Editing a minibinder against a Gracilibacillus TetR family regulator

The target is a TetR family transcriptional regulator from Gracilibacillus, possibly a single domain of it.

Target sequence: MAARRAVEQELTRQMIIDVAHELFVEEGYQNVSMRKIARSLGYSHGAIYYHFKNKADLLTAMVDQDFAMINNEIDKLDHLNMKNEEKLRQLLLGYIQFGVNHKHHYEVMFMIRDKEVNSHTMESPNKSYYRFSKKVAELTNNQLPVTVIWSVFLMLHGFVAQYCRTDQSYENIRGLAETHVHLILRAINN

Starting binder: MIDPDELLLFSIRAVLEAGEPLSIENMRDMARILEGNAYAHPDLVIEVAEEAIEQAEERDDEESREIIARLRRIKRRAERIRRERRR

Predicted starting complex, target first:
Amino acid sequence: MAARRAVEQELTRQMIIDVAHELFVEEGYQNVSMRKIARSLGYSHGAIYYHFKNKADLLTAMVDQDFAMINNEIDKLDHLNMKNEEKLRQLLLGYIQFGVNHKHHYEVMFMIRDKEVNSHTMESPNKSYYRFSKKVAELTNNQLPVTVIWSVFLMLHGFVAQYCRTDQSYENIRGLAETHVHLILRAINN
Amino acid sequence: MIDPDELLLFSIRAVLEAGEPLSIENMRDMARILEGNAYAHPDLVIEVAEEAIEQAEERDDEESREIIARLRRIKRRAERIRRERRR
């Protein structure tokens, strides 16, 4: 097929990462092979290995990319000309929007319980949470106890975890997300 | 999978580096968390306690001196735990 041939000639790391996300979430890391990923994409086994040395290499790249995306969104707040309360609102809404619109990424980042995944990827989650926590602390002038910052994270995670295995887009749940973030902001402003 | 106790300890590090000094109450809360995690995460508690001590030393009041003493005790306890785990 002409369309399939064009896609096969331009196999990218991103195409492999996207399919791997779906397969790892659905079947678990142990049950997914590089051959299965290649088959799902319609490419040869060797074509996948041109991009990734092995499964662990693919997983590391996948997780690093996911946390780089979140870190970049957090860092963008520094360039906005707005009040800290408004930046905080955008940070919290942005977390929910990212998780709901990048469901497979979110599940790999936070929800898969797999020993090999944890051993390869622990530094990236810790660094991203550090950046999130630091941004919350900065935007609240360091007035929040650490346990409150932790509770804010848990409230956001609980919301995203509820929706990341659904077909809902952020647009479909925007009103619920705005209500959720509003309640969080009221709680910490008191 | 993310270890929630490690994430909580990284929250302390984040708060210490957020630019504004911690209130005395928040420093006590931080010390409580560090003390509770010294056994499970001695290396990380040592690092974070050192960072907390450094920030607390910027103050010059009795409450800060008490917190510094507590943090040093916590750090020394974590160092003993780390040494005892050598095999």

All structures and outcomes here are computed rather than measured, with a model's score for the interface standing in for binding.

1. Problem: With the starting binder as the baseline, what does the loop edit P21N do? Solution: The mutant is about level by the score, so the baseline stays. Binder P21 only grazes target N142, and asparagine finds no steady partner, which suggests that this position adds little to the interface.

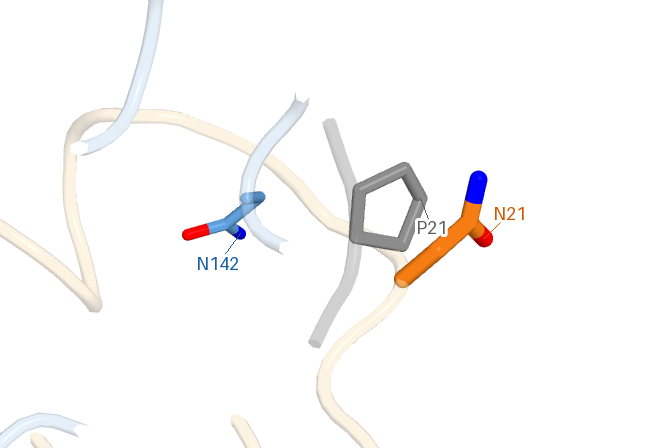
P21N beside target N142, with the old side chain in gray, the new one in orange and target residues in blue. Throughout, dashed lines are the polar contacts of just the one model drawn; a bond that most other predictions lack is treated as absent in the text.

2. Problem: How does reversing a charge in the same loop, with E20R, affect the design? Solution: By the score it makes little difference, and the edit is not kept. Binder E20 rests against target N141 and N142 and hydrogen bonds to N142 through its backbone. Arginine merely brushes those residues, while binder M30 gains contact with target V146, perhaps offsetting the loss.

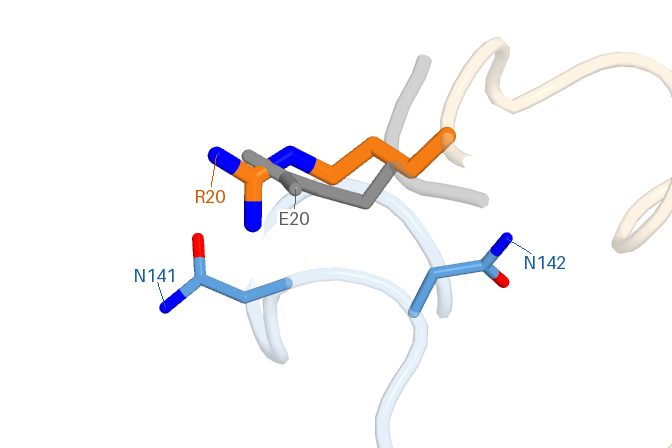
E20R with target N141 and N142.

3. Problem: What if E20Q removes that charge while preserving the side chain's shape? Solution: This mutant is inferior by the score. The model cannot place it reliably, so the fate of the contacts with target N141 and N142 is unknown. Since arginine is tolerated here, loss of the negative charge alone does not explain the result.

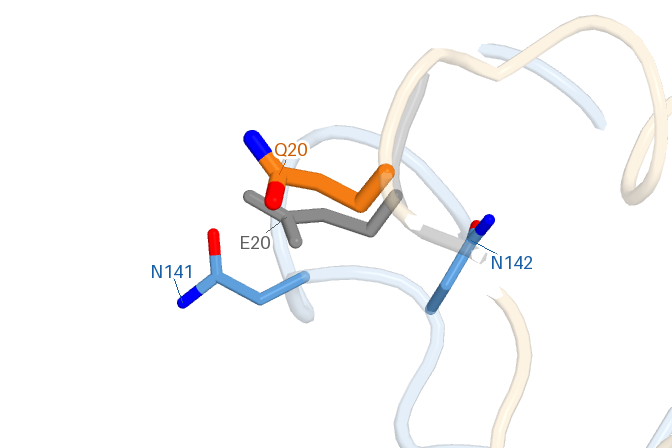
E20Q near target N141 and N142.

4. Problem: What comes of combining I2L in the binder's opening loop, L7V in helix 1 and L22E in the following loop? Solution: The score rates the combination inferior, and its position on the target is uncertain. In the baseline, I2 lies against target F110 and P125, L7 meets target N126, Y129 and W150, and L22 hardly reaches target N142. Valine may be too short to replace L7, but the effects of the three edits cannot be separated.

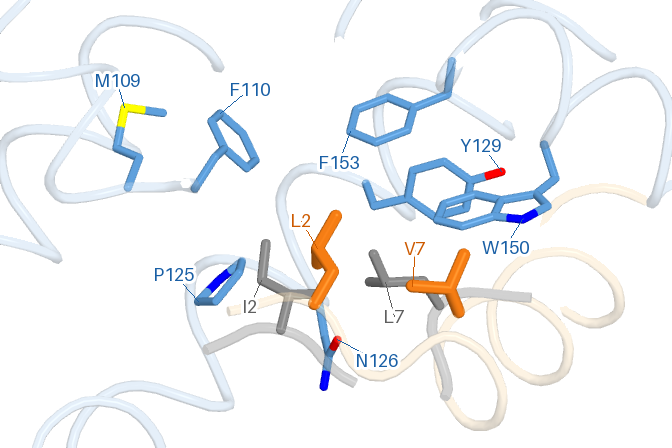
I2L and L7V among target M109, F110, P125, N126, Y129, W150 and F153.

5. Problem: How does the binder respond to I12R in helix 1? Solution: It becomes far inferior by the score. Binder I12 makes a nonpolar contact with target V146, whereas the mutant has no dependable bound arrangement. A long, charged side chain probably suits this spot poorly, because valine offers nothing to replace the water around the charge.

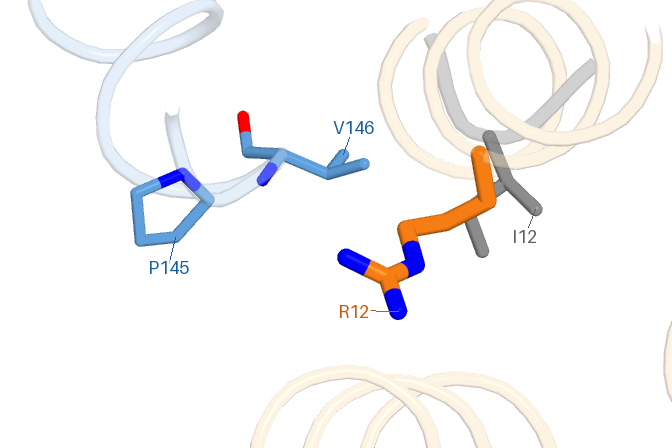
I12R next to target P145 and V146.

6. Problem: What happens when helix 1 takes L7I, R13L and A14L together? Solution: The result is far inferior by the score, with no clear placement on the target. Before the edits, binder L7 touches target N126, Y129 and W150, binder R13 leans on target Y130, and binder A14 fits against target Y130, S133 and K134. Leucine could crowd the space that alanine occupies, although any of the edits may contribute.

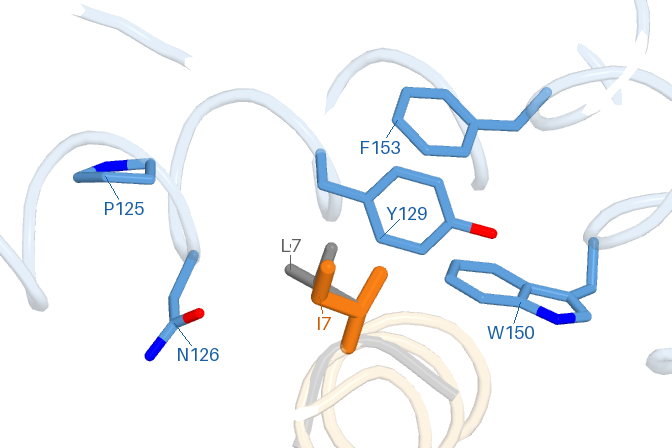
L7I, with the mutant laid onto the baseline's pose, beside target P125, N126, Y129, W150 and F153.

7. Problem: In helix 2, N26D exchanges an amide for an acid of similar size; what follows? Solution: By the score, the mutant is far inferior. Binder N26 sits against target P145 and hydrogen bonds to the backbone of target Q143, while the mutant's contacts are unresolved. Charged aspartate cannot donate a hydrogen bond from its side chain, so either the missing donor or the added charge may be responsible.

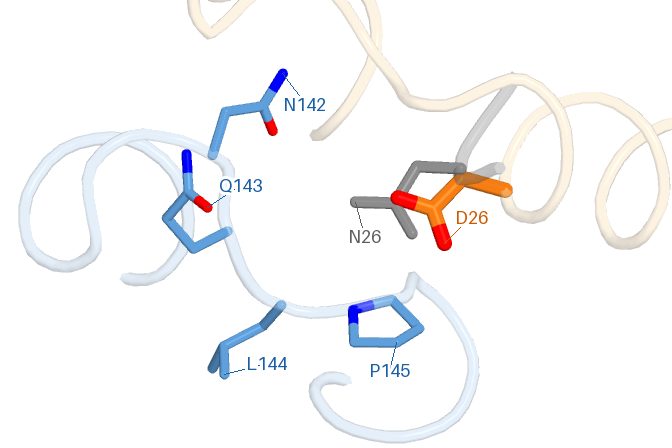
N26D alongside target N142, Q143, L144 and P145.

8. Problem: What is the effect of M1Y at the binder's tip, with P4L and E6Y early in helix 1? Solution: Together they are inferior by the score. In the baseline, the backbone of M1 hydrogen bonds to target N118, P4 lies on target W150, and E6 skims target M122 and N126. The bulkier replacements may fit less well, but the predicted complex is too uncertain to single one out.

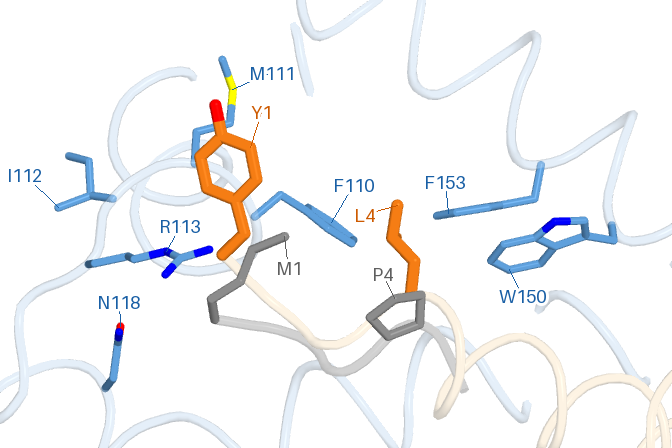
M1Y and P4L with target F110, M111, I112, R113, N118, W150 and F153.

9. Problem: How does a shorter, neutral side chain fare in the loop, with E20N? Solution: Asparagine proves inferior by the score. Binder E20's contacts with target N141 and N142 have no trustworthy counterpart in the mutant's model. Both amides thus fall behind while arginine holds level, a pattern the contacts do not explain.

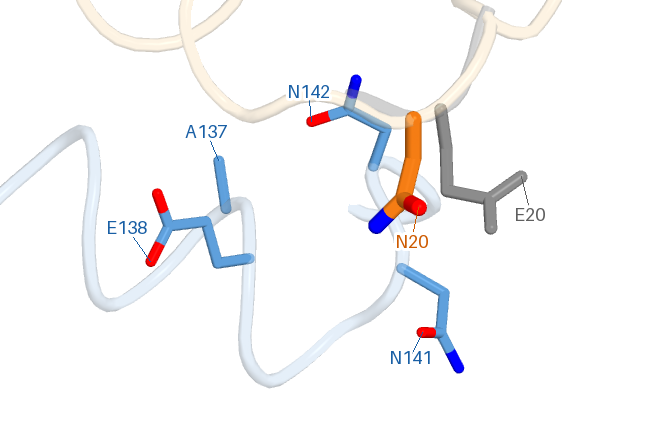
E20N near target A137, E138, N141 and N142.

10. Problem: What does an aromatic ring do in helix 1 when introduced by L8F? Solution: It leaves the design inferior by the score. Binder L8 rests on target W150, and with phenylalanine the model no longer settles on a binding position. Both side chains are hydrophobic, so the ring's size or flat shape is the likelier difficulty.

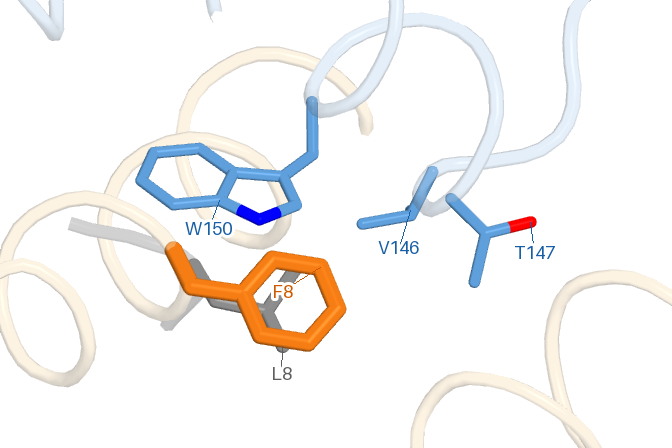
L8F beside target V146, T147 and W150.

11. Problem: How does the helix 1 edit L7I perform alone? Solution: The score marks it inferior, and its contacts cannot be read with confidence. Binder L7 fits among target N126, Y129 and W150. Isoleucine, like the valine in mutant 4, branches close to the backbone, which may suit both this site and the helix less well. The larger drop in mutant 6 suggests that R13L, A14L or both add a further cost.

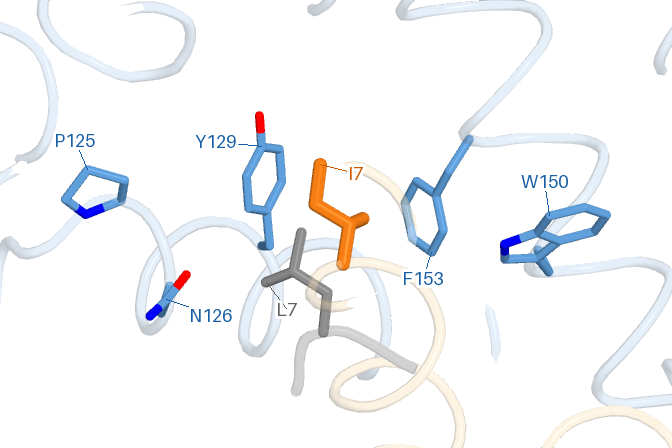
L7I among target P125, N126, Y129, W150 and F153.

12. Problem: What results from lengthening a helix 1 side chain with A14Q? Solution: The mutant comes out inferior by the score. The methyl group of binder A14 nestles against target Y130, S133 and K134, while the glutamine version cannot be positioned reliably. Limited room is a plausible reason, and would also fit the result for mutant 6, which carries A14L.

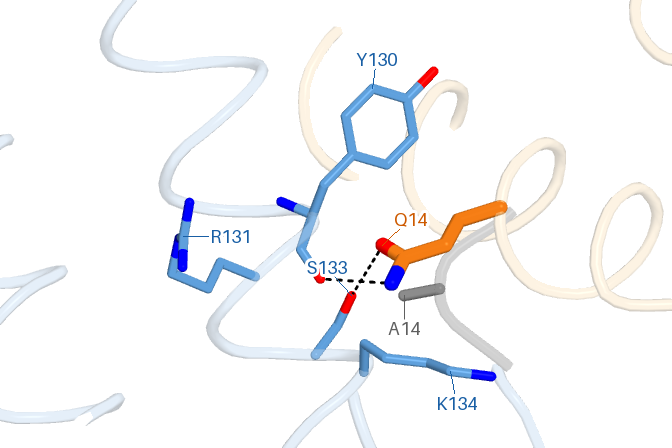
A14Q with target Y130, R131, S133 and K134.

13. Problem: What results from removing a helix 1 ring with F10L? Solution: The mutant is far superior by the score and becomes the baseline. Binder F10 contacts target N126, whereas leucine reaches both N126 and Y129. The smaller side chain, which also favors helices, may let helix 1 seat more comfortably. As the only edit, F10L accounts for the predicted gain.

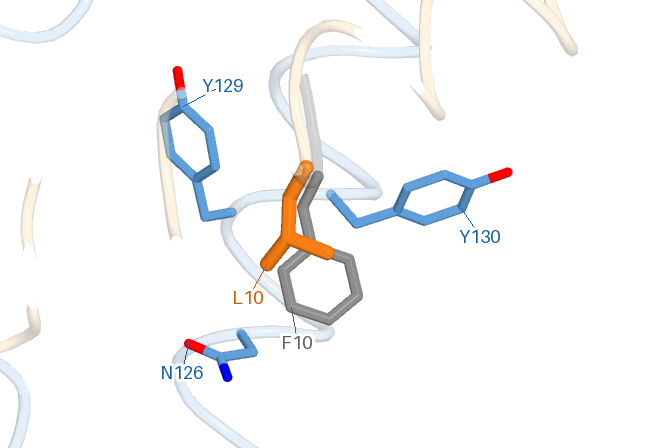
F10L beside target N126, Y129 and Y130.

14. Problem: How do L8R, L10F and E17M, all in helix 1, compare with this baseline? Solution: They are far inferior by the score, and the bound arrangement is in doubt. The edits put a charge where binder L8 meets target W150, undo F10L beside target N126 and Y129, and remove the acid group through which binder E17 hydrogen bonds to target Y130. Mutant 13 suggests that the reversal is costly, but the shares of the other two edits are unknown.

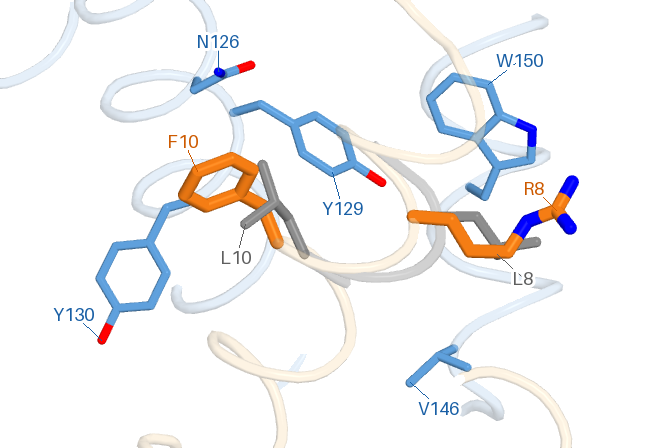
L10F and L8R with target N126, Y129, Y130, V146 and W150.

15. Problem: What do I2E in the opening loop, A18Y in helix 1 and N26M in helix 2 do jointly? Solution: By the score they are far inferior, and no reliable complex emerges. Glutamate brings charge to where binder I2 meets nonpolar target F110 and P125, and tyrosine adds bulk where binder A18 meets target A137. Methionine lacks the amide that links binder N26 to the backbone of target Q143. Each is a possible cause, and none is isolated.

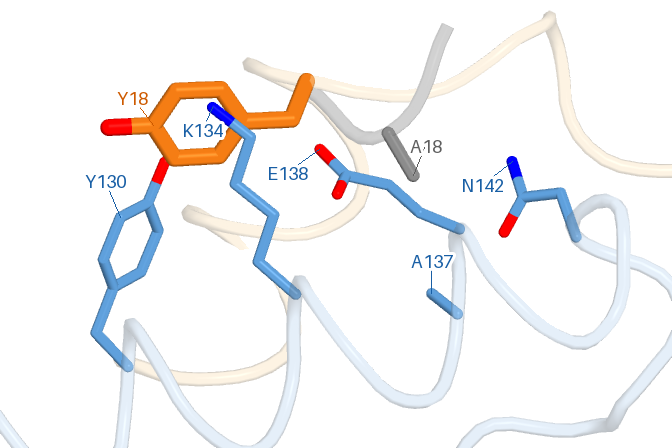
A18Y, with the mutant laid onto the baseline's pose, near target Y130, K134, A137, E138 and N142.

16. Problem: What happens with V15I and E17D in helix 1, plus E20G in the loop beyond? Solution: This mutant is superior by the score, and all three edits enter the baseline. Binder I15 keeps valine's contact with target V146 and adds I149, though its backbone no longer bonds to target N142. Binder D17 retains the hydrogen bond to target Y130 and also lies against Y130 and K134. Binder G20 gives up glutamate's contact with target N141 and backbone bond to N142, but the backbone of binder G19 now bonds to N142. Elsewhere, binder I2 gains target M109, and binder N26 hydrogen bonds to the backbone of target V146. Fuller packing and a more flexible loop may both help, though the credit belongs to the set.

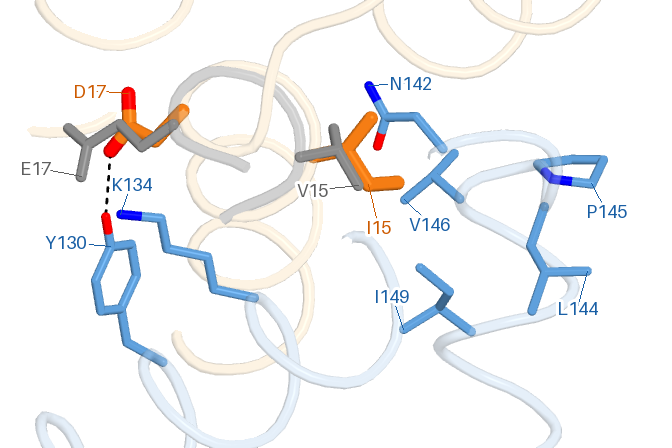
V15I and E17D with target Y130, K134, N142, L144, P145, V146 and I149.

17. Problem: S11T adds a methyl group in the middle of helix 1; how does it fare? Solution: Threonine is superior by the score and is carried forward. Binder S11 hydrogen bonds to target Y129, and T11 preserves that bond while also touching target V146 and I149. The methyl group appears to fill a small nonpolar space without displacing the hydroxyl from its partner.

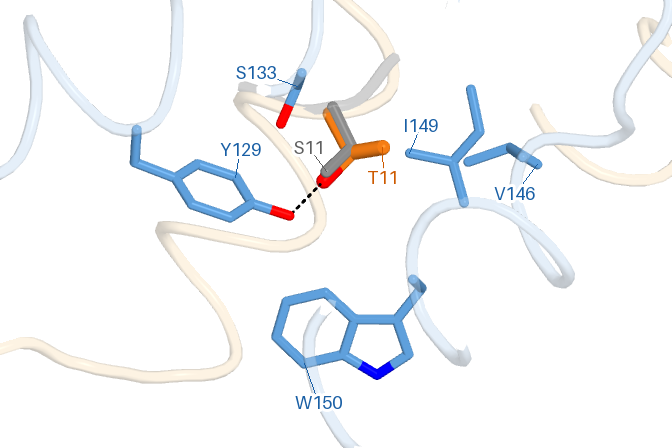
S11T among target Y129, S133, V146, I149 and W150.

18. Problem: What is the outcome of L10Y and I15D in helix 1 with N26Y in helix 2? Solution: The mutant is far inferior by the score and is dropped. Binder L10 touches only target N126 in this baseline, and tyrosine adds Y129. However, binder D15 makes only glancing contacts where I15 sits against target V146 and I149. Binder Y26 leans on target V146 but loses asparagine's hydrogen bond to that residue's backbone and its contact with target P145, while binder I33 loses touch with V146. Charge at the nonpolar patch and the missing bond are likely costs, though neither is tested alone here.

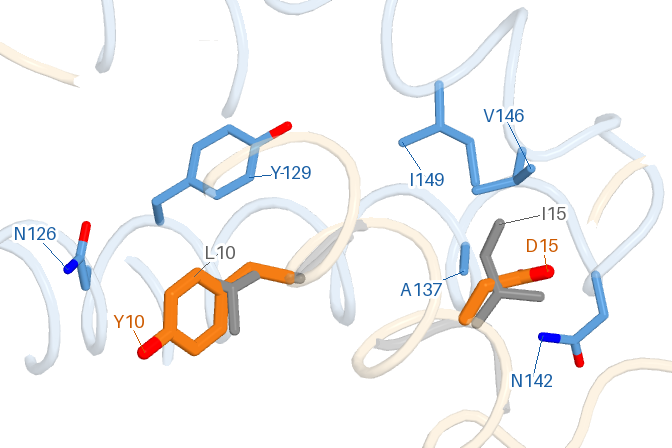
I15D and L10Y with target N126, Y129, A137, N142, V146 and I149.

The best design overall is mutant 17, which carries F10L, S11T, V15I, E17D and E20G. It is far superior to the starting binder by the score, and its interface is predicted with confidence.

Final binder: MIDPDELLLLTIRAILDAGGPLSIENMRDMARILEGNAYAHPDLVIEVAEEAIEQAEERDDEESREIIARLRRIKRRAERIRRERRR

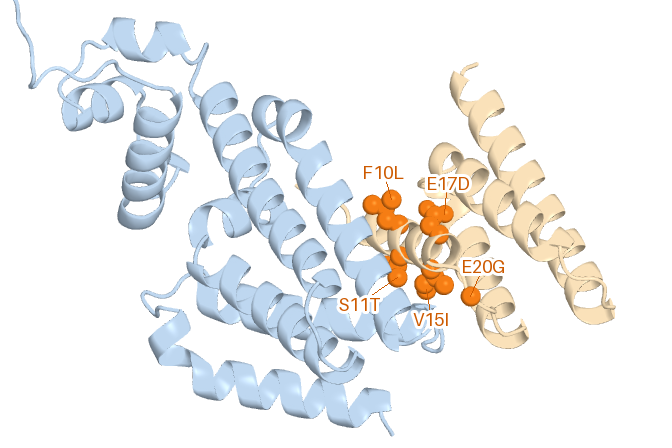
The whole final complex, with the target in pale blue, the binder in pale orange and side chains that differ from the start as orange spheres.

For this target, the predictions favor a binder whose first helix presents a closely fitted, mostly aliphatic face. Binder P4, L7 and L8 gather around target W150, with L7 also meeting Y129 and F153, while binder I12 and I15 cover the patch formed by target V146 and I149. Leucine is strongly preferred to phenylalanine at binder position 10, beside target N126. Small alanines appear to suit binder position 14, against target Y130, S133 and K134, and less certainly position 18, against target A137. Outside this helix, binder I2 extends the nonpolar contact to target M109, F110, M122 and P125, and binder I33 helps cover target V146.

The favored polar residues have specific partners. Binder T11 combines a hydrogen bond to target Y129 with nonpolar packing, binder E6 and D17 bond to target N126 and Y130 respectively, and the neutral amide of binder N26 bonds to the target backbone at V146. In the loop, binder G19 reaches target N142 through its backbone. Support for binder I15, D17 and G20 applies to them as a group.

The predictions argue most strongly against arginine at binder position 12 and aspartate at 26, and also against isoleucine at 7, phenylalanine at 8, glutamine at 14 and either amide at 20. Charges at positions 2, 8 and 15 look unfavorable too, although that evidence comes only from combined edits.